The target was a VOC domain-containing protein.

Target sequence: MTTPAAETPAFGTVAWFEIATDDPDGVQRFYGDLFGWRYQADEKAAAGGMDYRIVSYPSDERPQGGVFGTGGERPNHAVFCVHVADVAETCDRVEGLGGKVVFKAVGNPGGPDFAYLHDTSGNLFGVFAMAGA

Starting binder sequence: MTLQEIFEEALEIGYGLLPEGEADFVKSFMESVFENFKEAYGESDSEDNKDKLIDILYLALQPLIFYRHYKDAYDN

The two are predicted to dock like this:
């Protein structure tokens, strides 16, 4: 085998994004027309009543982010998710910098750790650690 | 509905988001979210707590969807 192992994104880089919207069809058309983004509905999510659409780029067919239909129950937002080495440590550092933890889910053997947080201005963002699961 | 019943409905949705071989992870992940919530807001079945829990669990289900696609793309 000479194909390099799939590399995880560098730590500290945005590696996923999420757009939450009460108009997922409109958002899909908007960014599709503007940037050529492509979409695939997640059928497992749909079976559970969630409207979640996976975004890819014309230049990169790998999943890049999601468009999530809120049904109008929650404010719209656009958030980024950052790849980190250690989610719990990152949460502690966020609190030390004046941010807040919305929730963290860590210590998941065989699976990823995640947290959603607010920065000092109240912007929601996520962090995750996949490597070493 | 109680907080526990709200959590259990979200957990059932979570199980449907990943293959059955990931069920232990789904359970661990969702339970961690619920424990975080209870530590921050308590266990009262107030309408305020129910609304907050629904928002948090709805947010927490998205990482499960993200994980499935990210894993497939990067072969974790």
């Amino acid at each position: 085998m000479t194909t390099p192992a799939a590399e995880t994104p560098a730590f500290g880089t945005v590696a996923w994004f999420e757009i939450a919207t009460d108009d997922p069809d409109g958002v899909q058309r908007f960014y599709g027309d503007l940037f050529g983004w492509r979409y695939q509905a997640d059928e497992k999510a749909a079976a559970g009543g969630m409207d979640y659409r996976i975004v890819s780029y014309p230049s990169d067919e790998r999943p890049q982010g999601g468009v999530f239909g809120t049904g109008g129950e929650r404010p719209n937002h656009a958030v980024f998710c950052v790849h980190v080495a250690d989610v719990a440590e990152t949460c502690d550092r966020v609190e030390g910098l004046g941010g807040k933890v919305v929730f963290k889910a860590v210590g998941n053997p065989g699976g990823p750790d995640f947290a959603y947080l607010h920065d000092t201005s109240g912007n929601l963002f996520g962090v995750f650690a996949m490597a070493g699961a | 509905m109680t907080l526990q019943e709200i959590f259990e409905e979200a957990l059932e949705i979570g199980y449907g988001l990943l293959p059955e071989g990931e069920a232990d992870f789904v359970k661990s992940f969702m339970e961690s979210v619920f424990e975080n919530f209870k530590e921050a807001y308590g266990e009262s079945d107030s309408e305020d707590n129910k609304d907050k829990l629904i928002d948090i669990l709805y947010l927490a289900l998205q990482p499960l969807i993200f994980y499935r696609h990210y894993k497939d793309a990067y072969d974790n």

All structures and outcomes here were computed rather than measured, so every effect on binding should be read as a prediction.

Step 1 combined p.Ile54Glu and p.Ala60Ile in helix 3 of the binder, where Ile54 had rested against target Arg74 and Ala60 against target Phe103. The pair ranked lower than the starting design, which remained the running best. Glu54 hardly reached Arg74 despite their opposite charges, while Ile60 stayed on Phe103. Binder Ser32 lost its hydrogen bond to the backbone of target Lys104, and binder Leu59 left target Leu124. Either lost packing at 54 or crowding at 60 could have been responsible.

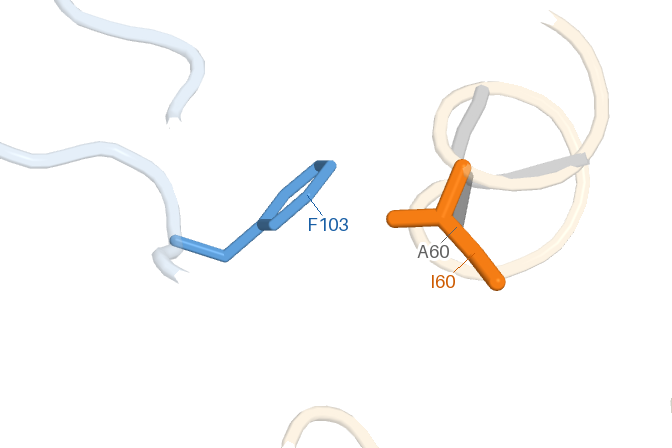
The p.Ala60Ile substitution beside target Phe103, with the old side chain in gray, the new one in orange and the target in blue. Throughout, dashed lines are the polar contacts of just the one model drawn; some don't hold up in repeat predictions, and the text doesn't count them.

Step 2 paired p.Pro63Met with p.Arg68Ala, also in helix 3. Binder Pro63 had touched target Phe114 and Tyr116, and binder Arg68 had formed a salt bridge with target Asp42 while lying against Lys44. The variant ranked about level with the running best and was not kept. Met63 met target Pro112, Phe114 and Phe128, Ala68 made no lasting contact, and helix 2 gave up contacts with target Ala105 and Asn108. Gains and losses may have cancelled.

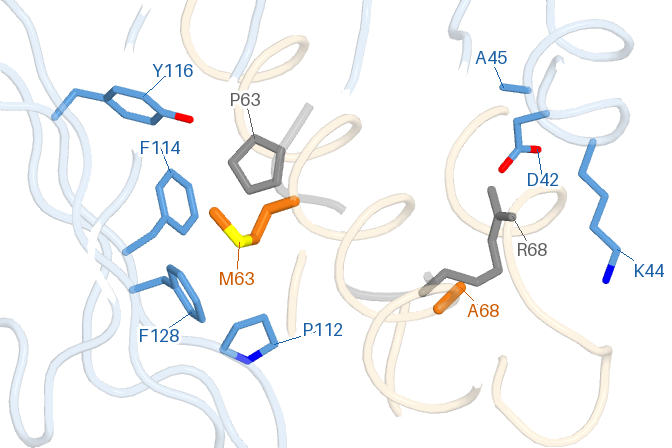
The p.Pro63Met and p.Arg68Ala substitutions with target Asp42, Lys44, Pro112, Phe114, Tyr116 and Phe128.

In step 3, p.Asp55Thr replaced a helix 3 residue that had made a salt bridge with target Arg74. The change was computed to be neutral, and Asp55 stayed. Threonine hydrogen-bonded to the same arginine and packed against it, suggesting that an uncharged polar partner could stand in for the carboxylate.

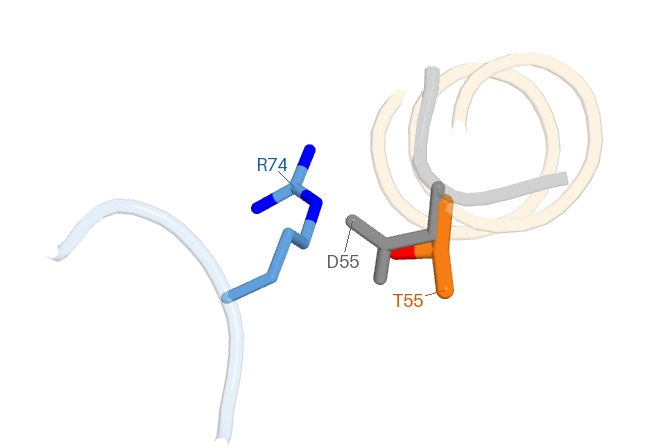
The p.Asp55Thr substitution next to target Arg74.

Step 4 made p.Gln62Lys in helix 3, where the glutamine had sat against target Glu18, Tyr52 and Phe68. By the score there was little difference, so the running best stood. Lysine kept those neighbors and added a salt bridge with Glu18. The cost of drawing a charged group out of water may have offset the new attraction.

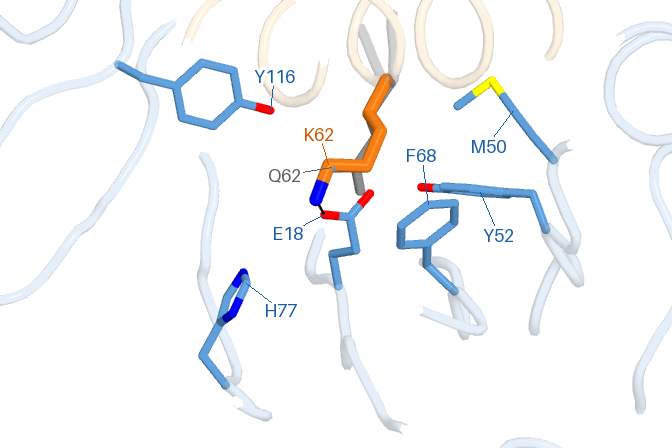
The p.Gln62Lys substitution among target Glu18, Tyr52, Phe68 and His77.

Step 5 brought together p.Tyr58Leu and p.Arg68Lys in helix 3. The tyrosine had lain against target Phe68 and Arg74, and the arginine had engaged target Asp42 and Lys44. The ranking barely moved, and neither substitution was retained. Leu58 held only Arg74, Lys68 found no steady partner, and binder Tyr70 gained contact with target Ala15. The aromatic contact at 58 and the salt bridge at 68 apparently contributed little.

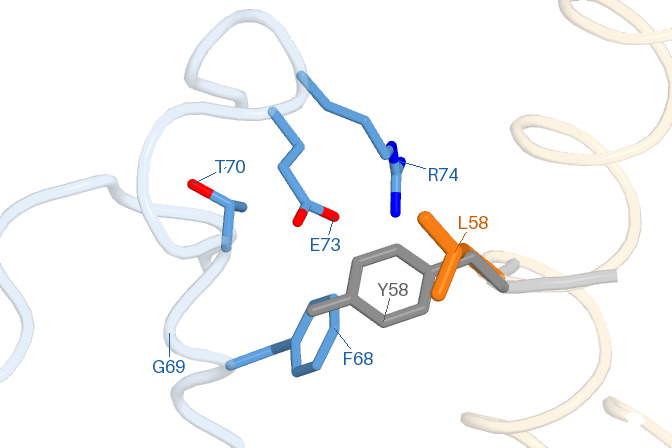
The p.Tyr58Leu substitution near target Phe68, Thr70, Glu73 and Arg74.

In step 6, p.His69Leu altered a helix 3 residue that had hydrogen-bonded to target Asp42 and touched the target's Ile54 and Pro63. It ranked about the same, leaving histidine in place. Leucine gave up the hydrogen bond, kept both nonpolar neighbors and added target Trp16. That extra hydrophobic contact plausibly balanced the losses, which included binder Ser32's bond to the target Lys104 backbone.

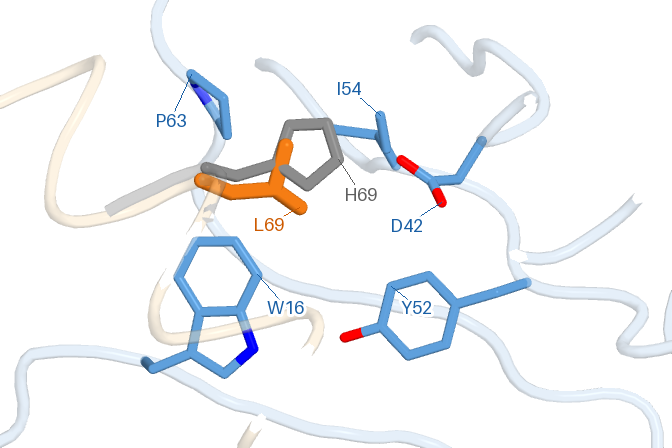
The p.His69Leu substitution with target Trp16, Asp42, Ile54 and Pro63.

Step 7 introduced p.Ile56Tyr in helix 3, at a residue that had contacted target Phe103. The substitution was computed to be favorable and became part of the running best. Tyr56 lay against both target Val102 and Phe103 and hydrogen-bonded to the Val102 backbone. A ring that widened the nonpolar contact, tipped by a hydroxyl able to bond to the main chain, probably outweighed the contacts that binder Ser32 and Asn36 lost with target Lys104.

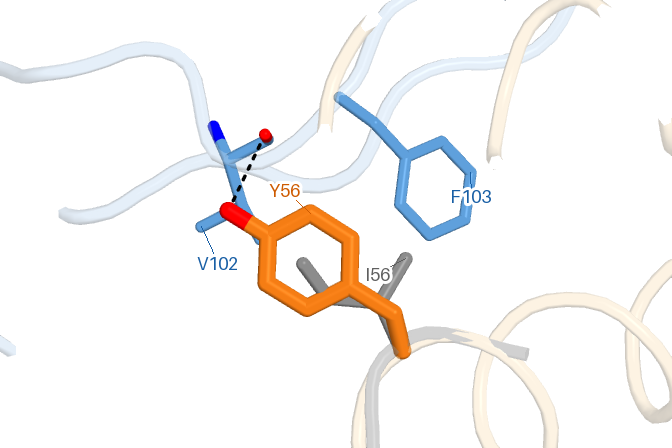
The p.Ile56Tyr substitution against target Val102 and Phe103.

Step 8 added p.Ser32Asn and p.His69Phe to the Tyr56 design. Ser32, in helix 2, had touched target Ala105, while His69 had met target Asp42, Ile54 and Pro63. This variant was inferior by the score and was dropped. Asn32 kept Ala105 and hydrogen-bonded to target Asn108. Phe69 traded the Asp42 bond for target Trp16, and binder Ile65 lost target Asp42 and Ala45. Since leucine had made the same trade at 69 without penalty, the larger ring may have disturbed its neighbors, though Asn32 could also have been the cause.

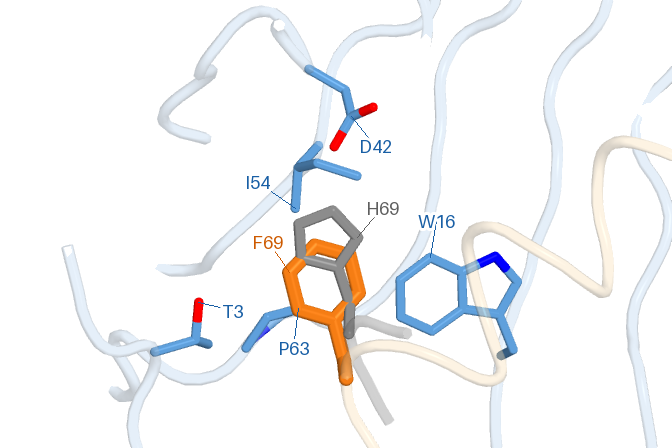
The p.His69Phe substitution among target Trp16, Asp42, Ile54 and Pro63.

In step 9, p.Phe29Ile changed a helix 2 residue whose ring had spanned target Ala105, Asn108 and Phe114. The design ranked lower, so Phe29 was retained. Isoleucine reached only Ala105. Although also hydrophobic, the shorter, branched side chain seemingly could not replace the ring's reach or its aromatic contact with Phe114.

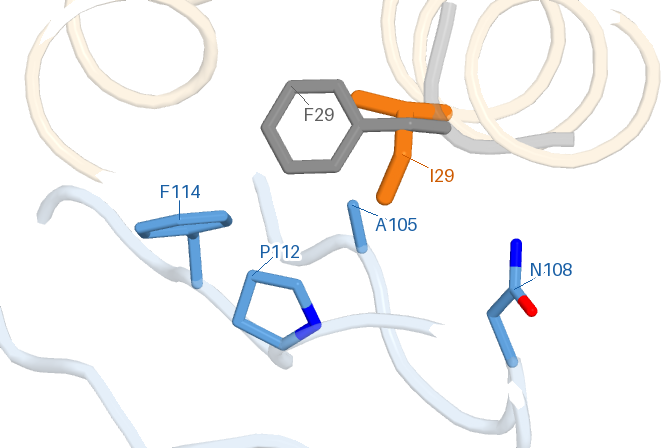
The p.Phe29Ile substitution with target Ala105, Asn108, Pro112 and Phe114.

Step 10 combined p.Tyr58Ile and p.Arg68Lys, removing the ring that touched target Phe68 and Arg74 and the arginine that paired with target Asp42. The computed effect was negligible, and the running best did not change. Ile58 kept both of the tyrosine's partners, while Lys68 again had no stable contact. A medium-sized nonpolar residue appeared sufficient at 58, and the salt bridge again looked dispensable.

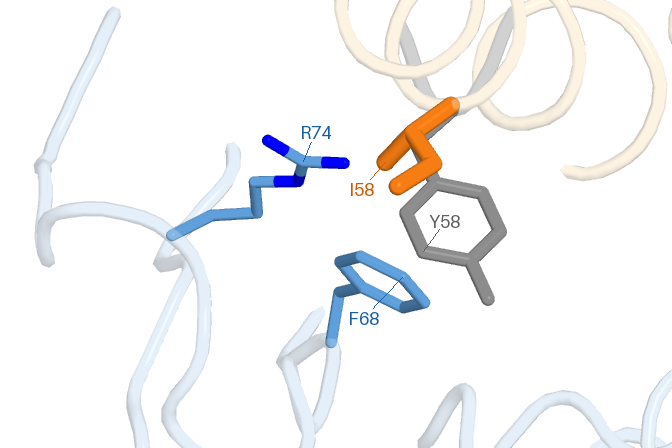
The p.Tyr58Ile substitution beside target Phe68 and Arg74.

Step 11 made p.Pro63Ala, at the binder proline that had rested on target Phe114 and Tyr116. The result was superior by the score and was carried forward. Ala63 touched only Phe114, so its own contacts did not explain the gain. Elsewhere, binder Ile13, Leu17 and Asp51 picked up target Gly48, Lys44 and Arg74, respectively, while binder Asp55 and Ile65 lost some packing. Proline lacks the amide hydrogen needed for helical hydrogen bonding, so alanine may have let helix 3 settle better. Methionine should have offered similar relief in step 2, but its bulk or the accompanying p.Arg68Ala could have masked it.

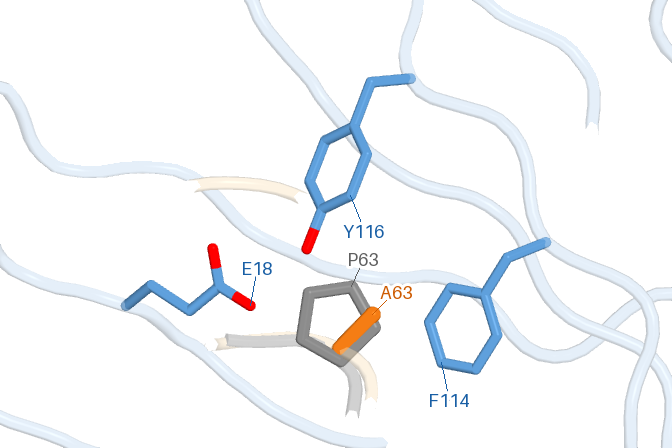
The p.Pro63Ala substitution near target Glu18, Phe114 and Tyr116.

In step 12, p.Leu59His was made in helix 3 of the design carrying Tyr56 and Ala63. The leucine had nestled among target Phe103, Tyr116 and Leu124. The variant ranked far lower and was discarded. His59 kept the aromatic neighbors but lost Leu124, and binder Ile13, Leu17 and Phe25 each lost a contact, although others formed along helix 3. Burying a polar imidazole in this hydrophobic patch, with no hydrogen bond to the target in return, was the likely cost.

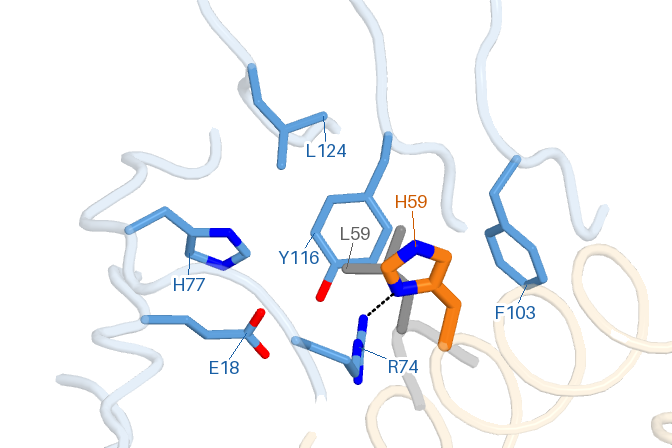
The p.Leu59His substitution among target His77, Phe103, Tyr116 and Leu124.

Step 13 introduced p.Phe66Glu in helix 3, where the ring had been surrounded by target Trp16, Phe114 and Phe128. This was computed to be unfavorable, and Phe66 stayed. Glutamate touched the same residues but brought its negative charge close to target Glu18. Repulsion and the burial of a carboxylate among aromatic rings probably both counted against it.

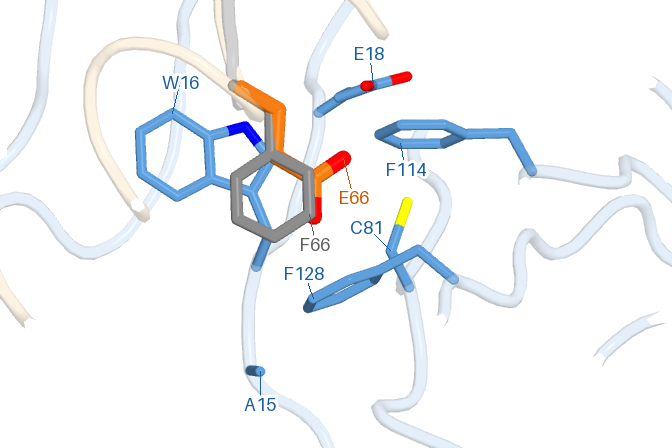
The p.Phe66Glu substitution with target Trp16, Glu18, Phe114 and Phe128.

Step 14 made p.Ser28Tyr in helix 2. The serine had hydrogen-bonded to target Asn108 and lain against it and Pro109. The two designs ranked about equally, and serine was kept. Tyr28 spread over target Gly107, Asn108 and Pro109 without the hydrogen bond, so broader contact with this loop may simply have replaced the polar one.

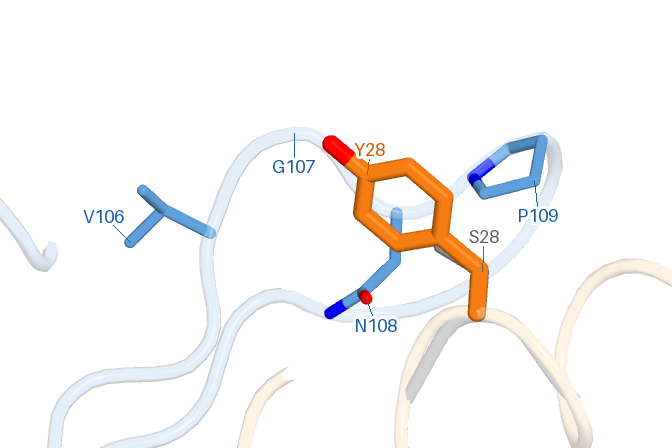
The p.Ser28Tyr substitution along target Val106, Gly107, Asn108 and Pro109.

Step 15 paired p.Gln62Arg with p.Asp75Tyr. Binder Gln62 had touched target Glu18, Tyr52 and Phe68, whereas Asp75, in the loop after helix 3, had no persistent target contact. Together they ranked higher, and both entered the running best. Binder Arg62 kept the glutamine's neighbors, formed a salt bridge with Glu18 and hydrogen-bonded to target His77. Tyr75 met target Thr2, Thr3, Pro4, Thr8 and Met130, extending the interface along the target's N-terminal segment. Lysine's neutral result in step 4 suggested that a salt bridge alone was not enough, but the contributions of Arg62 and Tyr75 could not be separated.

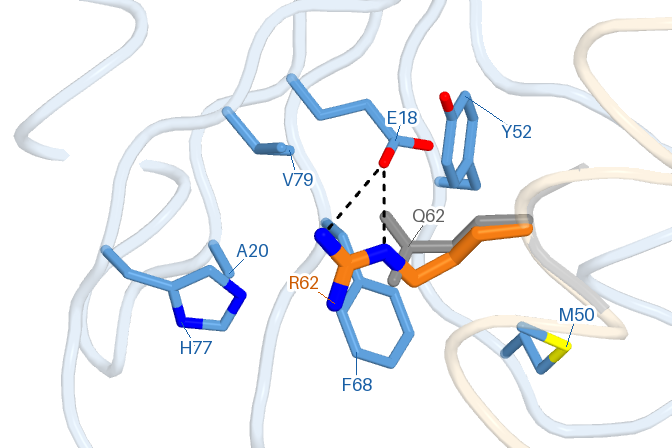
The p.Gln62Arg substitution among target Glu18, Tyr52, Phe68 and His77.

In step 16, p.Tyr70Gly removed a helix 3 side chain that had lain against target Pro9, Phe128 and Met130. By the score the variant was inferior, and it was not kept. Gly70 had no lasting contact, and binder Tyr67 also lost Met130. The substitution probably left a nonpolar surface uncovered, and glycine's flexibility may have loosened the helix as well.

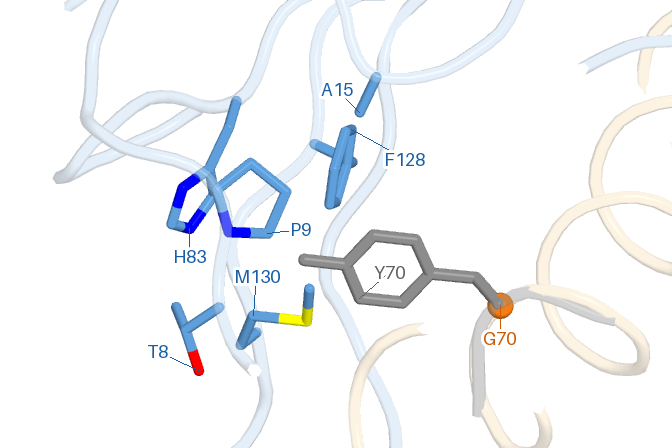
The p.Tyr70Gly substitution near target Pro9, Ala15, Phe128 and Met130.

Step 17 combined p.Tyr58Ile and p.Tyr70Phe. In the running best, Tyr58 had touched target Met50 and Phe68, and Tyr70 target Pro9, Phe128 and Met130. The pair was computed to be about neutral, so both tyrosines remained. Ile58 held only Phe68, while Phe70 kept all of its predecessor's partners and added target Thr8. Set beside the glycine result, this suggested that the ring mattered at 70 and the hydroxyl much less.

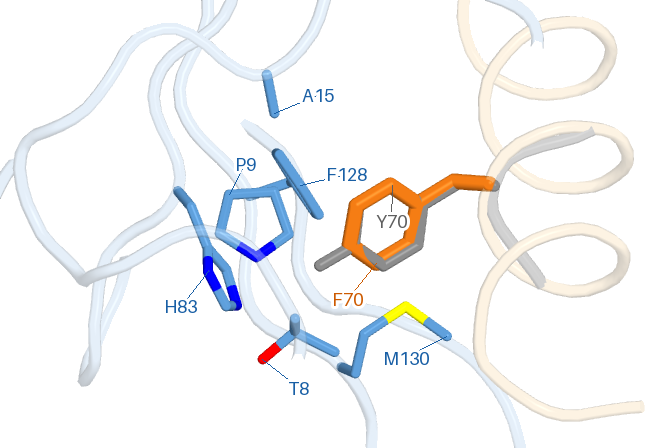
The p.Tyr70Phe substitution with target Thr8, Pro9, Phe128 and Met130.

Step 18 made p.Tyr74Glu at the end of helix 3. The tyrosine had packed along target Ala6 through Pro9 and against the target's Arg62, with main-chain hydrogen bonding to target Ala5 and Ala6. The design ranked lower, and Tyr74 was retained. Glu74 made only a hydrogen bond to target Thr8, with no salt bridge to that arginine, and binder Tyr75 lost target Met130. The broad ring had likely helped hold the target's N-terminal segment against the binder.

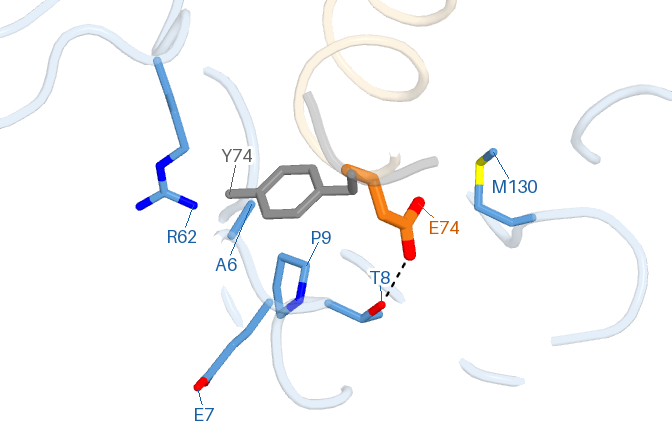
The p.Tyr74Glu substitution beside target Ala6, Glu7, Thr8, Pro9 and Arg62.

In step 19, p.Ile13Arg replaced a helix 1 residue that had touched target Gly48. The score showed no real change, and isoleucine stayed. Arg13 hydrogen-bonded to the Gly48 backbone, while binder Leu17 lost target Lys44 and binder Ile65 lost target Met50. The polar gain and the packing losses may have evened out.

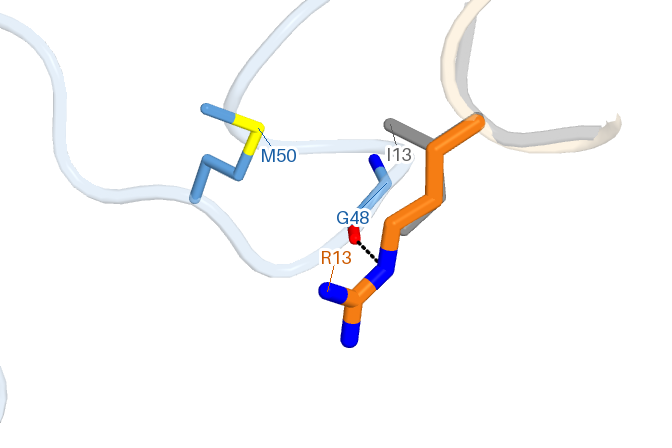
The p.Ile13Arg substitution near target Gly48 and Met50.

The overall best design was the one from step 15, carrying p.Ile56Tyr, p.Gln62Arg, p.Pro63Ala and p.Asp75Tyr. It ranked far higher than the start, and its interface was predicted with confidence.

Final binder sequence: MTLQEIFEEALEIGYGLLPEGEADFVKSFMESVFENFKEAYGESDSEDNKDKLIDYLYLALRALIFYRHYKDAYYN

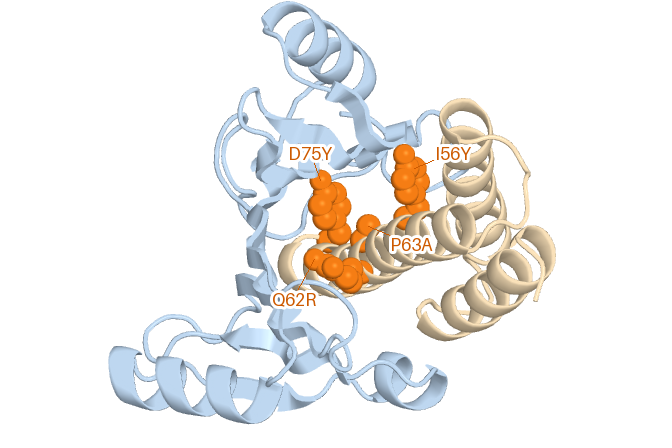
The whole final complex, with the target in pale blue, the binder in pale orange and the side chains that differ from the start as orange spheres.

Against this target, the predictions favored a binder whose helix 3 laid nonpolar and aromatic side chains on the target's hydrophobic patches. The interface appeared to rest on binder Leu59 against target Phe103, Tyr116 and Leu124, and on binder Phe66 among target Trp16, Phe114 and Phe128. Rings were also preferred at binder position 70 over target Pro9, Phe128 and Met130, at 74 along the target's N-terminal segment, and at 29, reaching from helix 2 to target Phe114.

The predictions further favored tyrosine at binder position 56, where it could both pack and bond to the target Val102 backbone, and a small, helix-forming alanine over proline at 63. Arginine at 62, facing target Glu18 and His77, and tyrosine at 75 were supported only as a pair. Binder positions 13, 28, 55, 58 and 68 seemed tolerant of the alternatives tried, and 69 accepted leucine.

The predictions most strongly disfavored histidine at binder position 59, and also went against glutamate at 66 or 74 and loss of the ring at 29 or 70. The combinations p.Ile54Glu with p.Ala60Ile and p.Ser32Asn with p.His69Phe were unfavorable too, with no single substitution shown to be at fault. An added salt bridge or hydrogen bond did not by itself ensure better predicted binding, whereas replacing a well-packed hydrophobic side chain with a polar one repeatedly lowered the ranking.